Biochemist: What is the target?

Structural biologist: It is a DUF3892 domain-containing protein from Bacillales, possibly just one domain of it. The site spans several strands, their neighbouring loops and the C-terminal tail.

Biochemist: The target sequence is: MSNKWADYLISAVRYHNNEDYIEELAVHVDNGESVGASSSWSRQKVVSSINKGSTFFTIYKQNTQWTKGAKVEVRIIDSENYLRTDSNRIKKDNLGQLPKY

The starting design, a 71-residue minibinder, is: QNYPATESLSKEPGRFWVDVIVDGGQYLAIIDKKTGAARHLLTDDNGKPLSDELKAKIKARALELIKEYLQ

Predicted complex (target, then binder):
Amino acid sequence: MSNKWADYLISAVRYHNNEDYIEELAVHVDNGESVGASSSWSRQKVVSSINKGSTFFTIYKQNTQWTKGAKVEVRIIDSENYLRTDSNRIKKDNLGQLPKY
Amino acid sequence: QNYPATESLSKEPGRFWVDVIVDGGQYLAIIDKKTGAARHLLTDDNGKPLSDELKAKIKARALELIKEYLQ
């Protein structure tokens, strides 16, 4: 029985100083009924995993529960990869309102 | 359906990577192994800055989990 939201889930993001570029992400394995322990993933590792067919969603927490957020996609704009949860063609990373660190 | 949040510890090069539950919320704390300095979330899931009081609780809980791990 499959009740996974995705292959991986992202709960927090560390942007570089100007918030246009992701440096690091807190990533969990989606275990189907639970969220695995988070670990550090680089931007490049996430992009590479998506390009290889893995799925990623953001997740948000409330009252000790994780709620499914939005799908993370790679947007290619002028031959550059960007991580975004929307369809806007803006040349910067944006995973919505995820907590930053 | 929603998934339950849990506490966890991951060992990363040079730092502890710790998910903690404080006051009903789950938070990431990253503790430098050499200095003990903490990096905290800047904002909660609603974009609100974390208070200094909450940051202190998060660090304290993370250190408890690290101490337990090292035993």

How should I read the results?

Structural biologist: All structures and binding effects here are model predictions, not experimental findings. Mutations always refer to the binder, and each variant is built on and compared with the current lead.

Biochemist: What do S8H and W17Q, in the first two strands, do to the starting design?

Structural biologist: That variant is expected to be a weaker binder. H8 adds a hydrogen bond to the backbone of target V35. Q17 hydrogen-bonds to target S38 and S40 but loses tryptophan's packing against target E24, A26 and Y101. Polar bonds may not repay that lost surface.

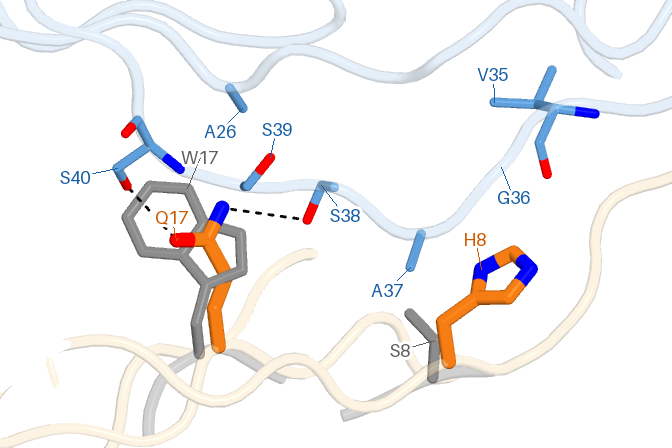
W17Q and S8H beside target A26 and V35 to S40, with old side chains gray, new ones orange and target residues blue. These views use one predicted model apiece and draw its polar contacts as dashes; some don't hold up in repeat predictions, and the text doesn't count them.

Biochemist: What about Y3S, in the N-terminal loop, with W17H?

Structural biologist: They are expected to reduce affinity sharply, and no reliable pose emerges. In the current lead, Y3 lies against target W5 and the loop from D30 to V35. Shrinking it together with W17 probably removes too much interface.

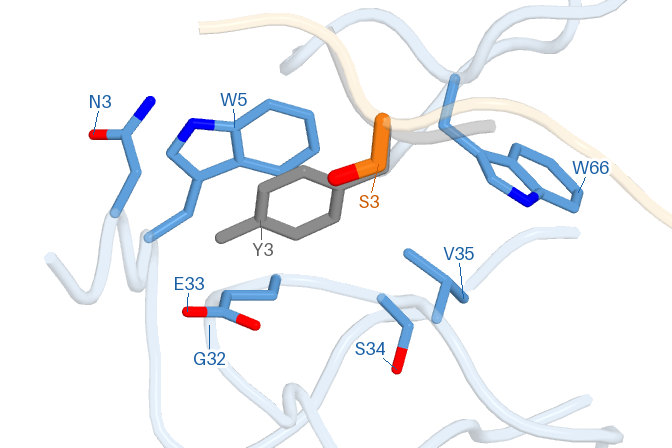
Y3S near target N3, W5, G32 to V35 and W66.

Biochemist: And A5I with S8W?

Structural biologist: The score is essentially unchanged. I5 adds contact with target Q65 but loses alanine's backbone hydrogen bond to target T64. W8, like serine, touches only target A37, so the bulk seems to buy little. Neither is kept.

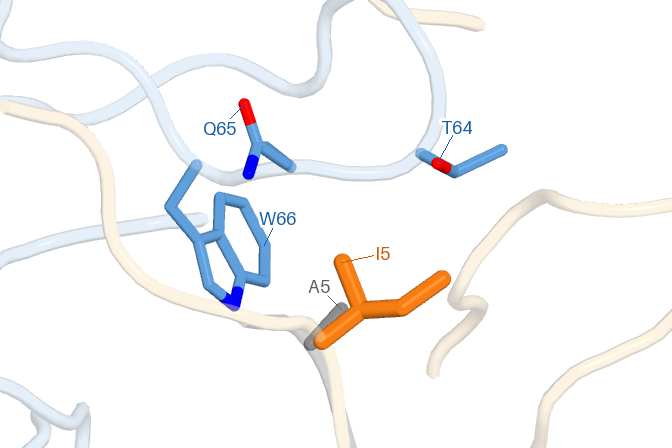
A5I beside target T64, Q65 and W66.

Biochemist: How do W17F and Q26I, in the second and third strands, fare?

Structural biologist: This variant is expected to be a stronger binder and becomes the current lead. F17 rests on target S38 to S40, and I26 on target K61 and W66, both without their predecessors' hydrogen bonds. Binder E12 gains packing, and binder R39 bonds to the backbone of target Y101. Nonpolar side chains may settle better here, though the contacts don't reveal which mutation matters.

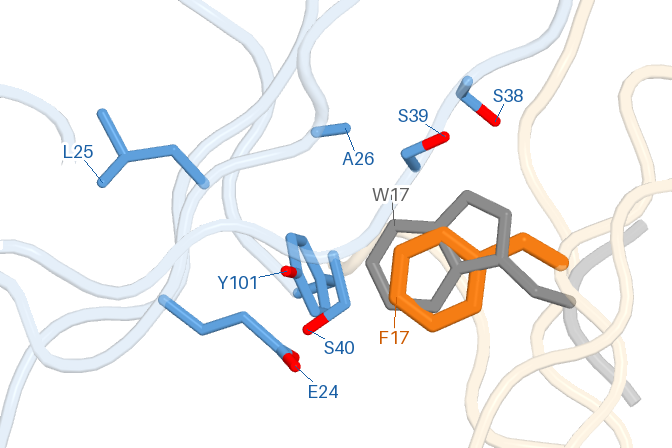
W17F among target E24 to A26, S38 to S40 and Y101.

Biochemist: Then Y3R with T43S, both in loops?

Structural biologist: The pair is superior by the score, so both join F17 and I26 in the current lead. Tyrosine hydrogen-bonds to target D30, whereas arginine forms a salt bridge with it, bonds to the backbones of target N3 and G32, and still lies against target W5. Position 43 only grazes target P99 and K100 either way. A long cation beside an acidic loop is the likelier explanation, although it isn't tested alone.

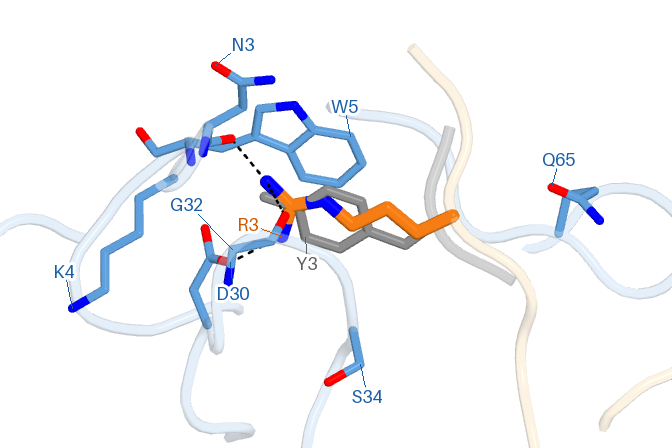
Y3R with target N3, W5, D30, G32 and S34.

Biochemist: What happens with R15K and F17L, both in the second strand?

Structural biologist: Affinity is expected to fall. K15 preserves arginine's salt bridge to target E24 and hydrogen bond to target S40, while L17 loses contact with target A26. Leucine may cover this strand surface less well than a flat ring.

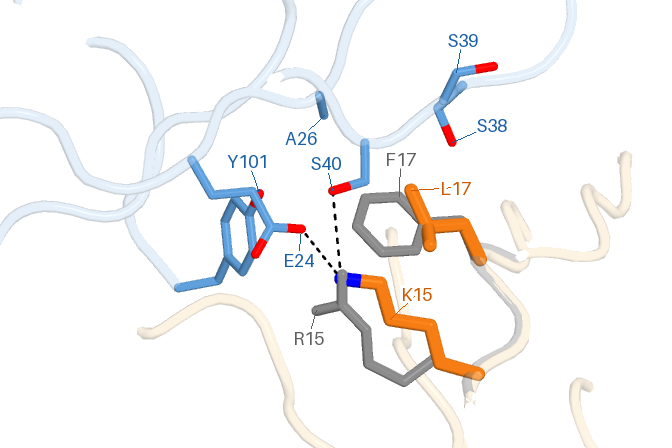
F17L and R15K near target E24, A26, S38 to S40 and Y101.

Biochemist: How about S8A with R39W, in the fourth strand?

Structural biologist: The result is far inferior by the score. A8 still touches target A37. W39 removes a like-charge pairing with target R14 and keeps packing on it and target Y101, but loses the hydrogen bond to the Y101 backbone. That bond may matter more than the repulsion, though contacts also slip at binder R3, F17 and D45.

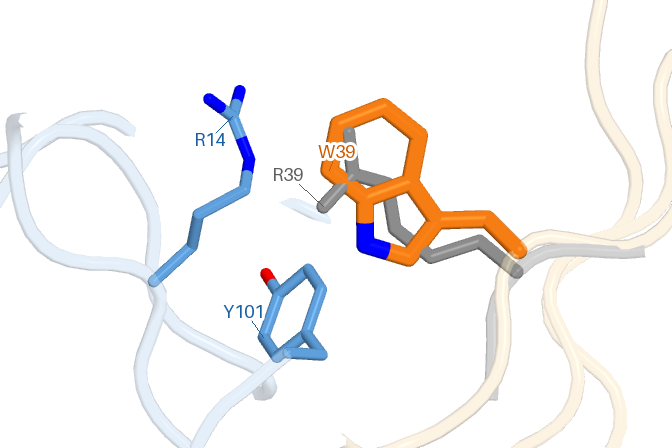
R39W beside target R14 and Y101.

Biochemist: And R3Q combined with F17L?

Structural biologist: That is expected to be a much weaker binder. Q3 still hydrogen-bonds to target D30, but neutral glutamine cannot form the salt bridge. L17 loses target A26 and S38. Both losses plausibly contribute.

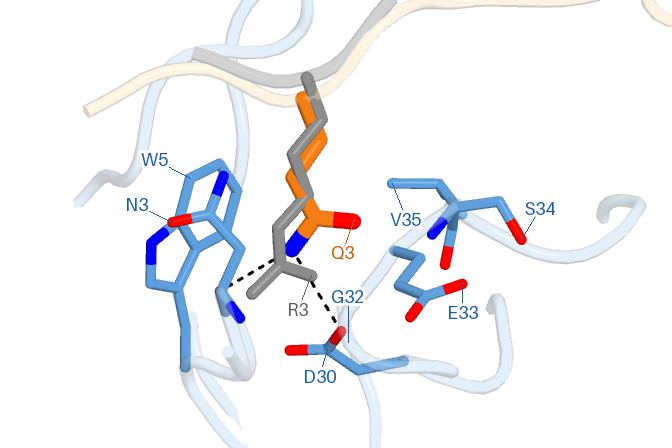
R3Q with target N3, W5, D30 and G32 to V35.

Biochemist: What of P4H, in the N-terminal loop, and I30T, in the third strand?

Structural biologist: They are expected to reduce affinity. Position 4 only brushes target T64 to W66 before and after, and T30 still meets target Y101. The contacts explain little, but proline may stiffen the loop, and isoleucine offers the tyrosine ring a less polar partner.

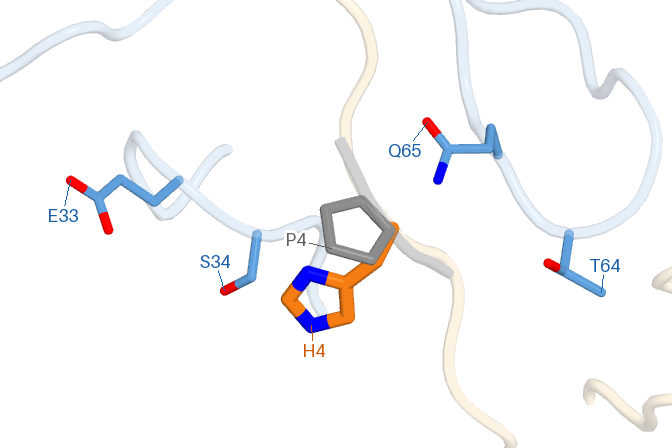
P4H near target E33, S34, T64 and Q65.

Biochemist: What do R3D and L28G give?

Structural biologist: A far weaker binder is expected, with no dependable placement on the target. Aspartate would put negative charge near target D30 and E33. Glycine removes the leucine that packs against target Y101 and may also destabilize the binder's third strand.

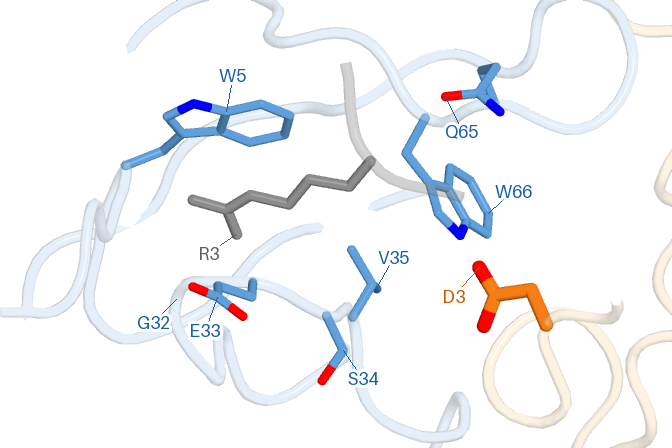
R3D overlaid on the current lead's pose, near target W5, G32 to V35 and W66.

Biochemist: And the loop mutations R3P and D45G?

Structural biologist: By the score, that variant is inferior. P3 keeps contact with target W5 and the backbone link to target W66, but not the salt bridge to target D30. G45 gives up aspartate's salt bridge and hydrogen bond to target K61. Losing charge pairs at both places probably accounts for the decline.

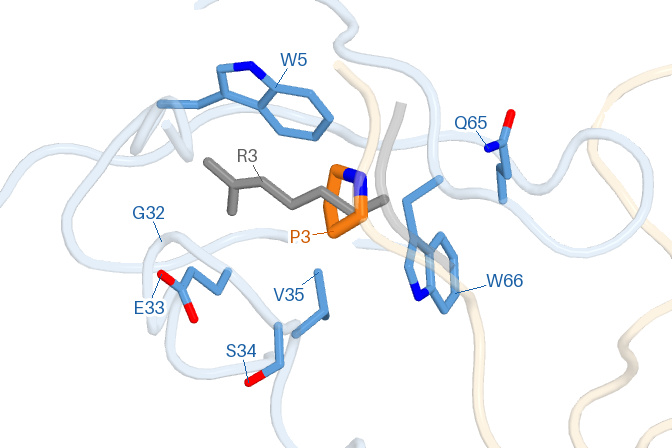
R3P beside target W5, G32 to V35 and W66.

Biochemist: How does P4A with F17R compare?

Structural biologist: Expected affinity drops steeply. A4 gains a backbone hydrogen bond to target V35, and R17 a salt bridge to target E24, yet packing on target A26 goes and binder E12 ends up near E24, a like charge. Binder R15 already pairs with that glutamate, so another cation may add little.

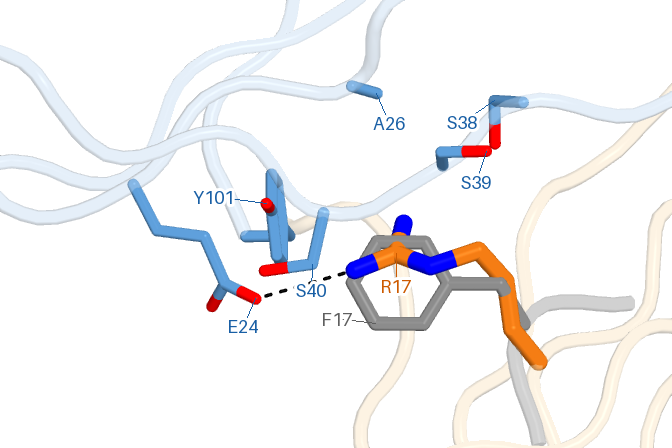
F17R among target E24, A26, S38 to S40 and Y101.

Biochemist: What about R3D with S43R?

Structural biologist: It is far inferior by the score, and the model cannot settle on a pose. R43 brings bulk and positive charge to a position that only skims target P99 and K100. Still, both D3 variants lose their pose, which suggests repulsion from the target's acidic loop.

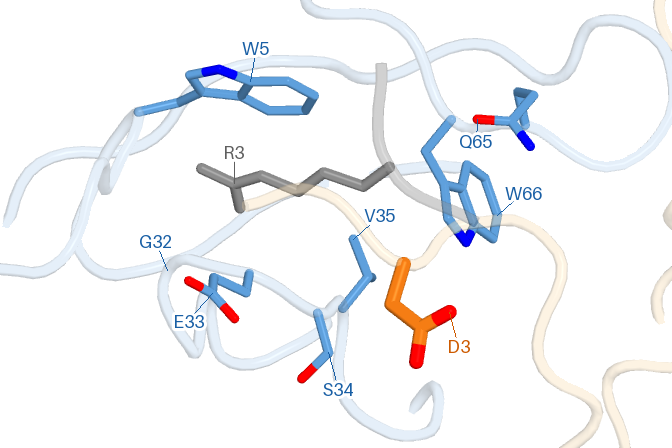
R3D superimposed on the current lead's pose, with target W5, G32 to V35 and Q65.

Biochemist: And R3N with L9M, in the first strand?

Structural biologist: This one is expected to be a weaker binder. Binder N3 touches target W5 and V35 but no longer engages target D30. Like leucine, M9 hardly reaches target A37, so the shorter, uncharged residue at position 3 is the likelier cause.

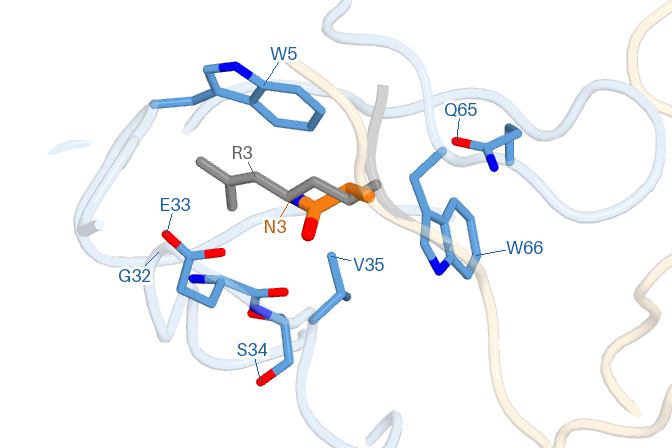
R3N near target W5, G32 to V35 and W66.

Biochemist: What comes of R3Y with E12G?

Structural biologist: Together they are expected to reduce affinity greatly. Y3 packs broadly again but trades the salt bridge to target D30 for a hydrogen bond. G12 loses glutamate's packing on target S39 and S40 and its bond to the S40 backbone, and binder R15 also lets go of S40. Glycine may loosen this strand contact, on top of any cost of restoring tyrosine.

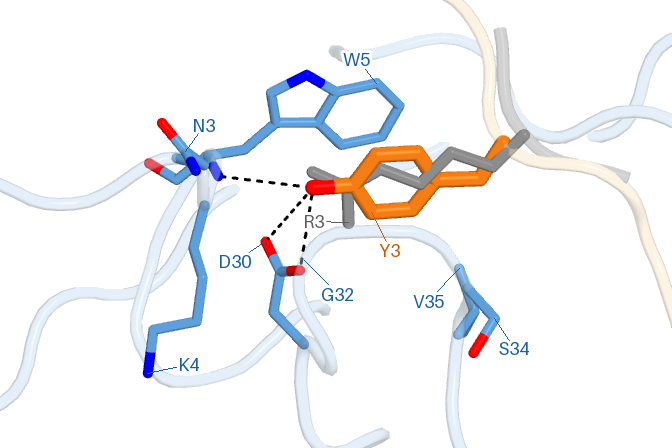
R3Y with target N3, W5, D30, G32 and V35.

Biochemist: And I26S with L42E, in the loop after the fourth strand?

Structural biologist: Expected affinity is about the same, and the current lead stays. S26 still touches target K61 and adds a backbone hydrogen bond to target N63. E42 retains leucine's packing and backbone bond with target K100. Both positions look tolerant, unless their effects cancel.

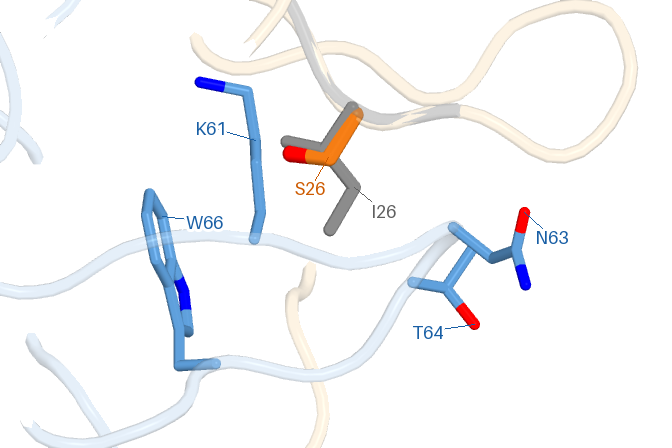
I26S beside target K61, N63, T64 and W66.

Biochemist: Which design is best overall?

Structural biologist: The one carrying Y3R, W17F, Q26I and T43S. It is far superior to the start by the score, and its interface is confidently predicted.

Its sequence is: QNRPATESLSKEPGRFFVDVIVDGGIYLAIIDKKTGAARHLLSDDNGKPLSDELKAKIKARALELIKEYLQ

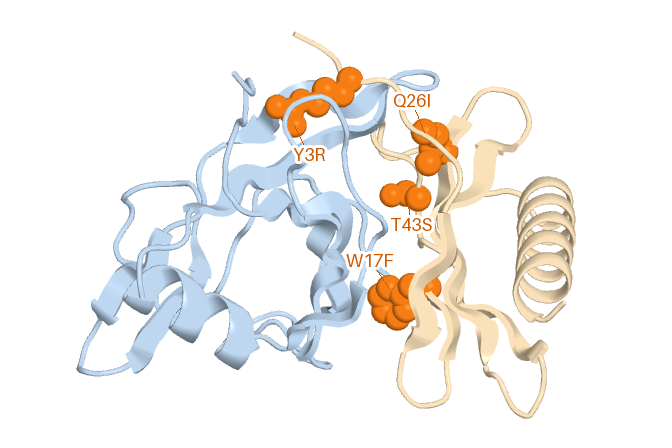
The final complex, with the target pale blue, the binder pale orange and side chains that differ from the start as orange spheres.

Biochemist: So what does this target want from a binder?

Structural biologist: With mutations always paired, single-position preferences are inferences. The predictions favor arginine at binder position 3, lying against target W5 and pairing with D30, and phenylalanine at 17, covering target A26 and S38 to S40. Around that ring, they favor keeping binder E12 against target S40 and R15 paired with target E24.

At the target's tail, they favor hydrophobic binder residues at 28 and 30 against Y101, with binder R39 bonding to its backbone. Binder D45 supplies an acidic partner for target K61. Positions 5, 8, 26 and 42 appear more permissive.

The predictions disfavor acidic or short side chains at 3, polar, charged or aliphatic replacements at 17, tryptophan at 39, and glycine at 12, 28 or 45. An extra hydrogen bond or salt bridge does not by itself promise higher predicted affinity, especially where it costs packing.